# Designing a minibinder against a dinitrogenase cofactor biosynthesis domain

The target is the dinitrogenase iron-molybdenum cofactor biosynthesis domain-containing protein from Bacteria.

Target sequence: MKIVIISKAEYVAPRFDLATEVTIYSVISGRTKGEPRTVLLPGPSGDDLCGLILKEDANMIVCGGIEEEHYQYLVWKKIKVVDRVIGKTADVLSLALAGNLQAGAIVRGEVDGGSEK

Starting binder, the first incumbent: NEEEEEKENEIILESFAEMVELAVEKGYKKLRLSFEITPDLYPMMRKIIPRLEAKLKKKGITVRFRIVQ

Co-folded model of the target and the binder:
Amino acid sequence: MKIVIISKAEYVAPRFDLATEVTIYSVISGRTKGEPRTVLLPGPSGDDLCGLILKEDANMIVCGGIEEEHYQYLVWKKIKVVDRVIGKTADVLSLALAGNLQAGAIVRGEVDGGSEK
Amino acid sequence: NEEEEEKENEIILESFAEMVELAVEKGYKKLRLSFEITPDLYPMMRKIIPRLEAKLKKKGITVRFRIVQ
């Protein structure tokens, strides 16, 4: 399984259409395998970003704000889109791996609530 | 630490602003955005939500915040 986080440095990119970076995670049995791969785009383009997501065989993407047209396109291609996410990629990824990441989530990284000690 | 928490708070506010700008740029007249807020974030969000909602309503955008348990 591949999870693609639309990223801006260590955070989920606030806007899908302005992002120039994605971080790609290979996931087996609920855990990442190997190092994540970062791919850069030459410039912001939501259409090019959709193309990259398809080329990478993504099963799921995590992003911030995304235009309805791009959202529906990715869903039509059977890619799960978790949008309007705010937070660090590491924390967001942890929630995604646990099946606990929902669209619209605002994720704080320190002593996140409810986690077992 | 508190410095990291403050930086995260600023990122959250800026991310809201950028998502709002996306809606404005795309000319969305009646756009509803839903966000889920953990209880620890609510005190901060409570201070900004009325101003944010008022600004967005002028542009026809509705934002909903849901506190998750």

None of these binders was made or tested; every structure, contact and effect on binding described here is a computed prediction.

## 1. Y to L at position 28

The first variant carried one mutation, Y to L at position 28, in the binder's loop after helix 1. It scored about level with the starting design, so the incumbent stayed unchanged. Y28 had only grazed the target's E67 and E68, and L28 reached nothing steady. Elsewhere, binder S34 gained a hydrogen bond to R84, while E4 lost its salt bridge with K88 and L41 its contact with I106. The neutral result probably reflects how little the tyrosine was contributing in this pose.

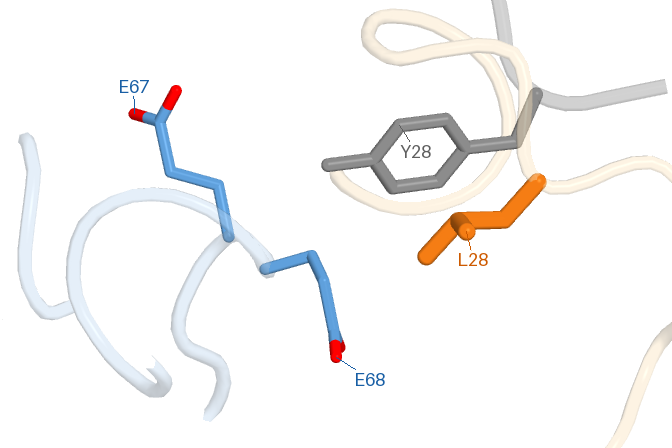
Close-up of Y to L at position 28, with the old side chain in gray, the new one in orange and target residues E67 and E68 in blue. Each close-up shows one of several predicted models, with close polar atoms joined by dashes; the text goes by what most predictions agree on, which may be fewer bonds.

## 2. E to F at position 36

This variant changed E to F at position 36, on the binder's first strand. It is predicted to be neutral, and the incumbent was kept. The backbone of residue 36 pairs with the backbone of the target's G104 and I106, and those hydrogen bonds survived. Only the side chain's surroundings changed: E36 had lain against Q102, whereas F36 rested on G104. A likely reason for the tie is that the strand pairing runs through the backbone, which both residues supply equally well.

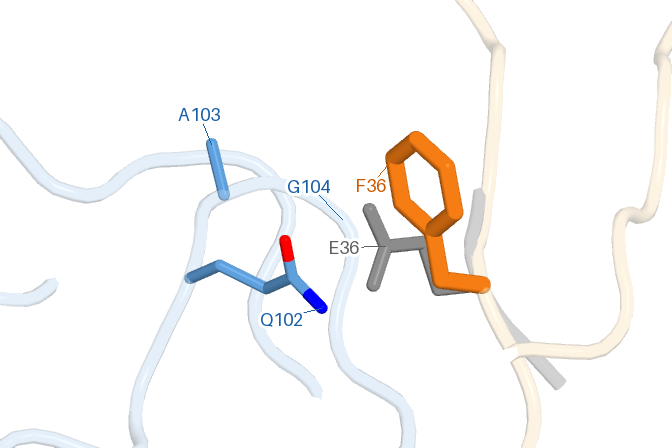
Close-up of E to F at position 36, with target residues Q102, A103 and G104.

## 3. E to K at position 8, I to A at position 12, L to F at position 22

Three helix 1 mutations came together: E to K at position 8, I to A at position 12 and L to F at position 22. The variant ranked worse than the incumbent and was dropped. Before the change, E8 sat near Y11, K88, R108 and G109 of the target, I12 was buried against I86 and I106, and L22 covered R15, G65 and I66. The variant's own pose was too uncertain to read contacts from. Placing a lysine near K88 and R108, and trimming I12 to alanine, could both plausibly hurt, but the blame cannot be divided among the three.

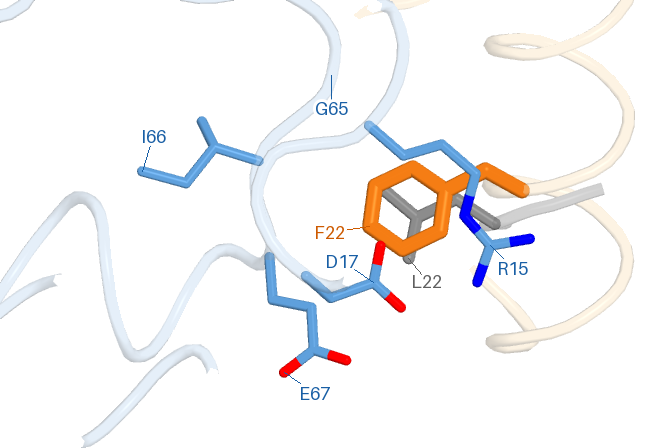
Close-up of L to F at position 22, with target residues R15, D17, G65, I66 and E67.

## 4. E to R at position 10

Here E to R at position 10, on helix 1, was the only mutation. The variant scored above the incumbent and replaced it, so R10 was carried forward. Neither the glutamate nor the arginine touched the target steadily. Around them, binder I37 gained a contact with I106 while F16 lost one with the same residue. Those small shifts do not explain the predicted gain.

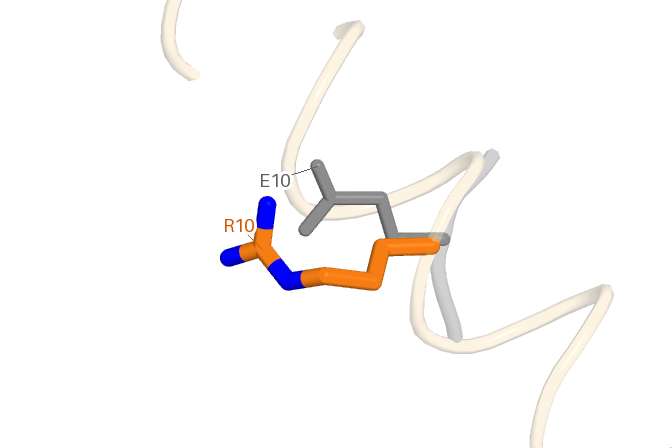
Close-up of E to R at position 10, where no target residue is close enough to be drawn.

## 5. S to T at position 34

With R10 in place, the next variant changed S to T at position 34, on strand 1. It is expected to reduce affinity, and the incumbent stayed. The backbone hydrogen bond from residue 34 to the target's R84 was present before and after. The one other recorded change, E8 moving out of range of the like-charged D91, should if anything have helped. The contacts therefore leave the loss unexplained; threonine's extra methyl group is the only obvious difference.

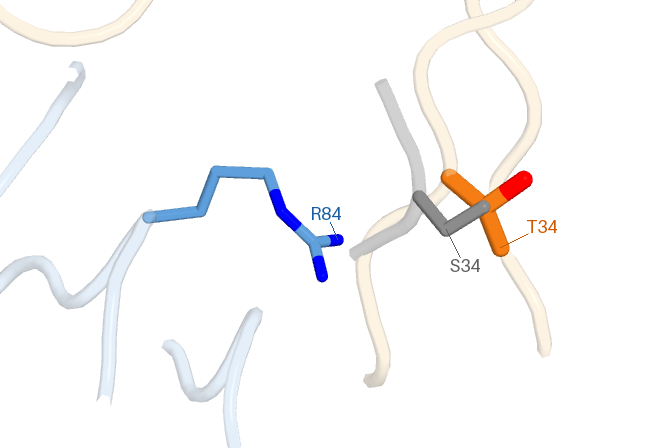
Close-up of S to T at position 34, with target residue R84.

## 6. E to R at position 5, K to E at position 26, K to H at position 29

This variant combined E to R at position 5, K to E at position 26 and K to H at position 29. Together they are predicted to be beneficial, and all three entered the incumbent. On paper, two of them look unhelpful: E5 gave up a salt bridge with R108 to become an arginine beside that arginine, and K26 gave up one with E67 to become a glutamate beside that glutamate. H29, in the loop, did gain a contact with E68, where K29 had none. Since charge pairing alone would argue against the result, and nothing separates the three mutations, its source remains open.

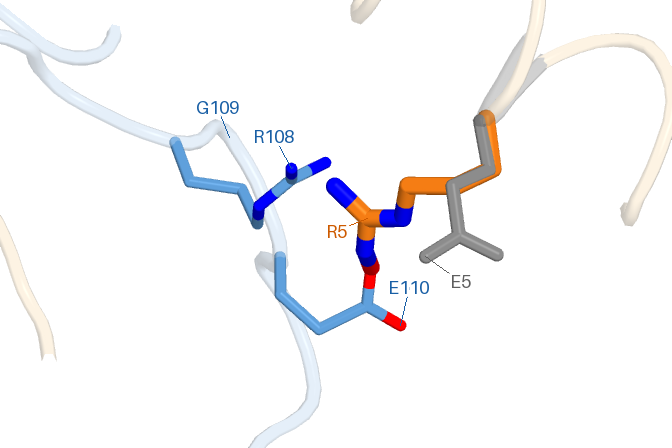
Close-up of E to R at position 5, with target residues R108, G109 and E110.

## 7. M to I at position 19, E to K at position 26

Two helix 1 mutations followed: M to I at position 19 and E to K at position 26, the latter restoring the original lysine. The variant ranked far better than the incumbent and took its place with both changes. M19 had rested on G64, R84 and I86; I19 kept those contacts and added G65. K26 regained its salt bridge with E67, though it also lay near the like-charged R15. The loop residue Y28 now settled against G65, I66 and R84, while L41 lost I106. Replacing repulsion at E67 with attraction probably helped, but the share owed to I19 cannot be separated.

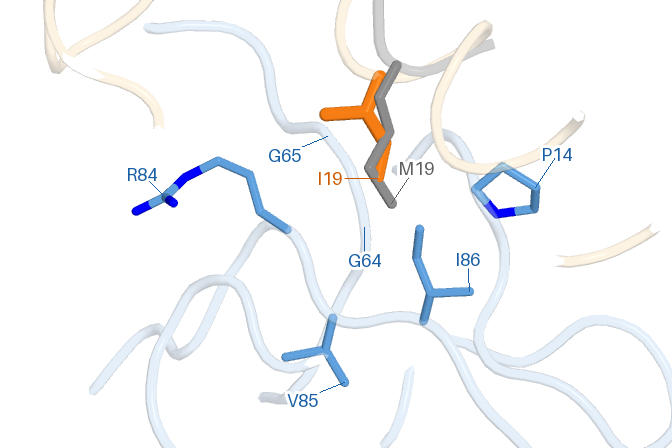
Close-up of M to I at position 19, with target residues P14, G64, G65, R84, V85 and I86.

## 8. L to H at position 22

The sole mutation was L to H at position 22, on the target-facing side of helix 1. It is predicted to destabilize the complex, and the incumbent was retained. L22 had covered R15, G65 and I66; H22 held on to R15 and met E67, but left G65 and I66. Nearby, I12 shifted from I106 to R108, and E18 lost R15. The likely cause is that a polar imidazole is a poor substitute for a nonpolar side chain beside I66.

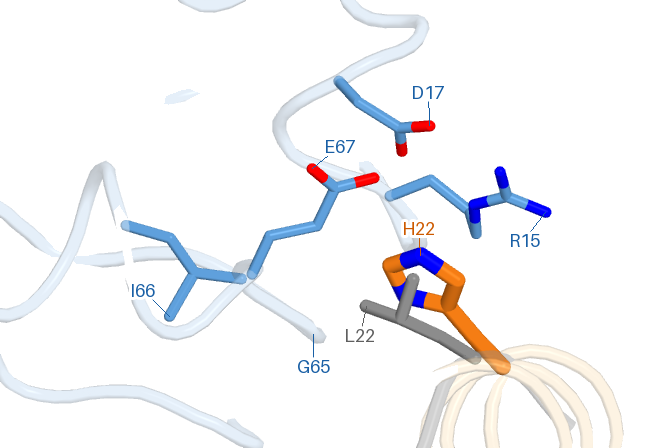
Close-up of L to H at position 22, with target residues R15, D17, G65, I66 and E67.

## 9. K to E at position 7, L to H at position 22, Y to L at position 28

This variant joined K to E at position 7, L to H at position 22 and Y to L at position 28. It scored below the incumbent, which remained in place. Residue 7 had no steady contact in either form. H22 kept only R15, again leaving G65 and I66. Y28 had touched G65, I66, D83 and R84, with side-chain hydrogen bonds to D83 and to the backbone of I66; L28 held none of these steadily. The loss of L22 is a reasonable suspect, since the same change scored poorly by itself, but the other two may have added to it.

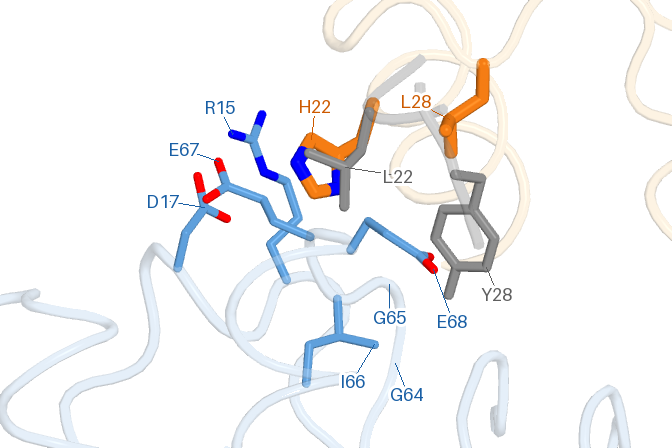
Close-up of L to H at position 22 and Y to L at position 28, with target residues R15, D17, G64, G65, I66, E67 and E68.

## 10. I to K at position 37

The variant changed I to K at position 37, on strand 1. It ranked far worse, and the incumbent stood. I37 had lain against the target's I106, and K37 made no steady contact. The damage spread: E36 lost its backbone pairing with I106, H29 its hydrogen bond to D83, and Y28 its contact with G65. A charged lysine is probably ill suited to a place where one nonpolar side chain meets another.

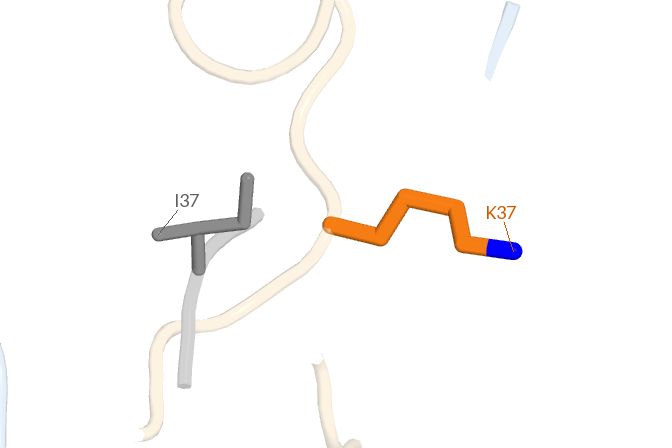
Close-up of I to K at position 37, with the old binder laid onto the new pose and no target residue close enough to be drawn.

## 11. L to G at position 22

Position 22 was changed again, this time L to G. The mutation is predicted to be deleterious, and L22 stayed in the incumbent. Glycine left only a faint touch on R15 where leucine had covered R15, G65 and I66. K26 lost its salt bridge with E67, and I19 exchanged G65 for P14. The simplest inference is that removing the side chain emptied a nonpolar contact; glycine also tends to loosen a helix.

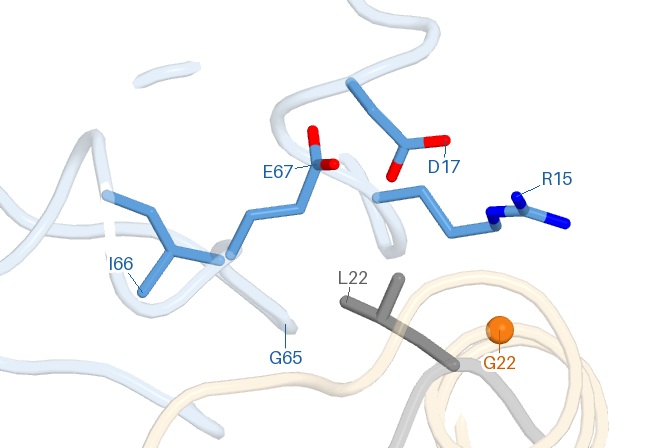
Close-up of L to G at position 22, with target residues R15, D17, G65, I66 and E67.

## 12. N to D at position 9, Y to L at position 28

N to D at position 9, on helix 1, was paired with Y to L at position 28. The variant ranked level with the incumbent and was not adopted. N9 had hydrogen-bonded to R108, and D9 formed a salt bridge with it instead. L28 kept R84 but lost G65, I66, D83 and both side-chain hydrogen bonds. Acid against arginine is sound chemistry, yet it brought no net predicted gain here, perhaps because asparagine already satisfied R108.

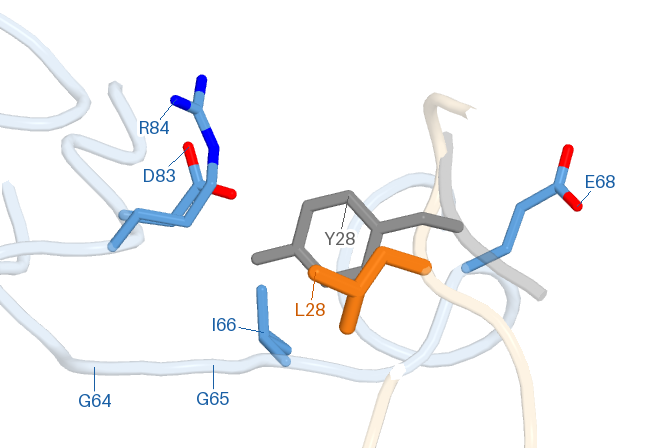
Close-up of Y to L at position 28, with target residues G64, G65, I66, E68, D83 and R84.

## 13. Y to L at position 28

This time Y to L at position 28 was tested alone in the newer incumbent. It is predicted to be neutral, so the tyrosine stayed. L28 touched only R84, giving up G65, I66, D83 and the hydrogen bonds to D83 and the I66 backbone. The tyrosine's contacts look richer on paper, but they may repay little more than the cost of stripping water from its polar group.

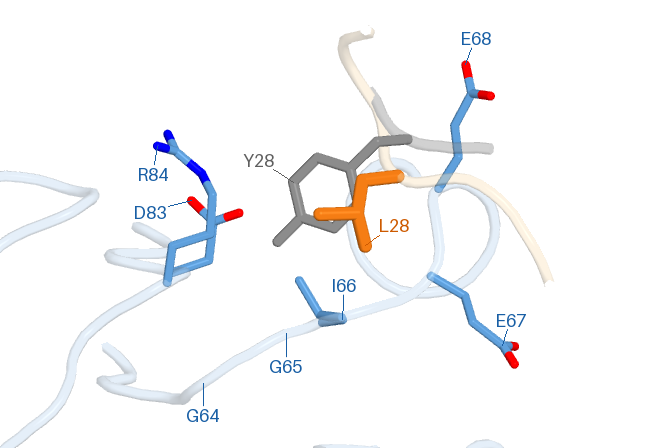
Close-up of Y to L at position 28, with target residues G64, G65, I66, E67, E68, D83 and R84.

## 14. L to F at position 22, G to L at position 27

L to F at position 22 was combined with G to L at position 27, in the loop. The pair is expected to reduce affinity, and the incumbent was kept. F22 retained R15, G65 and I66 and even added E67, so lost contact at position 22 is not the explanation. L27 touched nothing steadily, and E18 lost R15. Phenylalanine may be too bulky here, or the loop may need glycine's flexibility; the pair does not tell them apart.

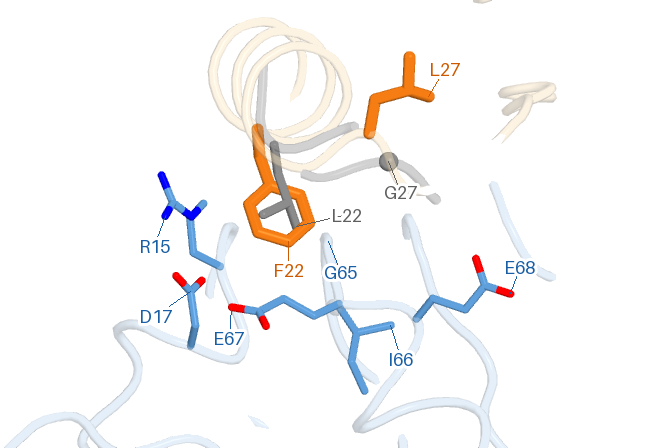
Close-up of L to F at position 22 and G to L at position 27, with target residues R15, D17, G65, I66, E67 and E68.

## 15. I to L at position 12, Y to L at position 28

I to L at position 12 accompanied Y to L at position 28. The result was a tie, and neither mutation was carried forward. I12 had contacted I86 and I106; L12 kept I86 and exchanged I106 for Y11. L28 stayed against G65, I66 and R84 without the tyrosine's hydrogen bonds. Leucine and isoleucine are equally nonpolar and alike in size, which probably explains why the exchange was tolerated.

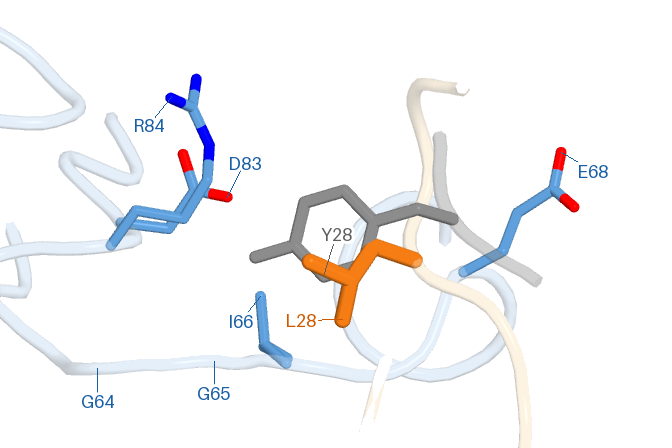
Close-up of Y to L at position 28, with target residues G64, G65, I66, E68, D83 and R84.

## 16. E to P at position 4, E to Y at position 18

The variant carried E to P at position 4, near the start of helix 1, and E to Y at position 18, further along it. It scored about the same as the incumbent, which was left as it was. E4 had sat near the like-charged D112, and P4 touched nothing. Y18 covered P14 and R15 just as E18 had, plausibly because an aromatic ring can rest on both proline and arginine.

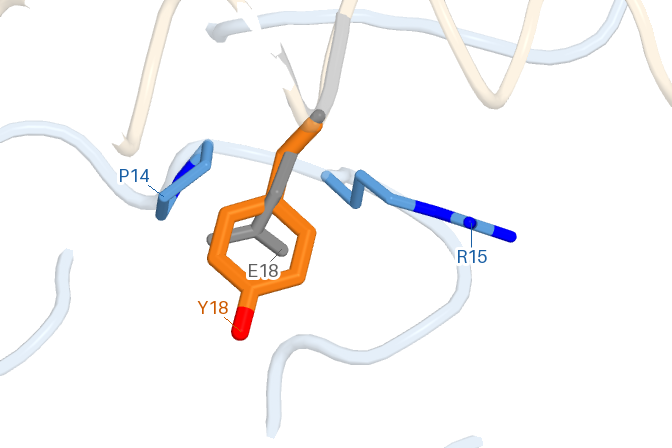
Close-up of E to Y at position 18, with target residues P14 and R15.

## The final design

The overall best was the incumbent set by variant 7. It differs from the starting design by E to R at position 5, E to R at position 10, M to I at position 19 and K to H at position 29; position 26 ended as the original lysine. It is predicted to rank far better than the start.

Final binder: NEEEREKENRIILESFAEIVELAVEKGYHKLRLSFEITPDLYPMMRKIIPRLEAKLKKKGITVRFRIVQ

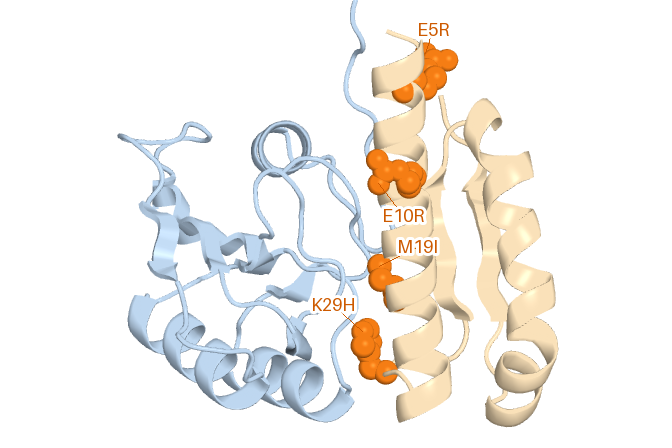
The whole final complex, with the target in pale blue, the binder in pale orange and the side chains that differ from the start as orange spheres.

## What this target wants from a binder

The predictions favor a nonpolar face on helix 1 and strand 1. Leucine at position 22, against R15, G65 and I66, is the best supported choice: histidine and glycine each scored worse alone, and phenylalanine did so only in combinations. Position 37 wants a nonpolar side chain near I106, and lysine there was strongly disfavored. Position 12 accepts isoleucine or leucine against I86; alanine is doubtful, having been tried only alongside other changes. Isoleucine at 19 suits the surface formed by G64, G65, R84 and I86, though its benefit was never separated from that of lysine at 26.

Charge matters at the edges. Lysine at 26 can pair with E67, while E8 and D40 pair with R108 in the final model. Charge matching is not a complete guide, however: arginine at 5 arrived in a favorable group despite facing R108, and arginine at 10 helped without touching the target.

On strand 1, the backbone pairing of residue 36 with G104 and I106 is worth preserving, while its side chain can vary. Serine is preferred over threonine at 34, for reasons the contacts do not show. Positions 9, 18 and 28 look tolerant of the changes tried. The main things to avoid are polar or missing side chains at 22 and a charge at 37.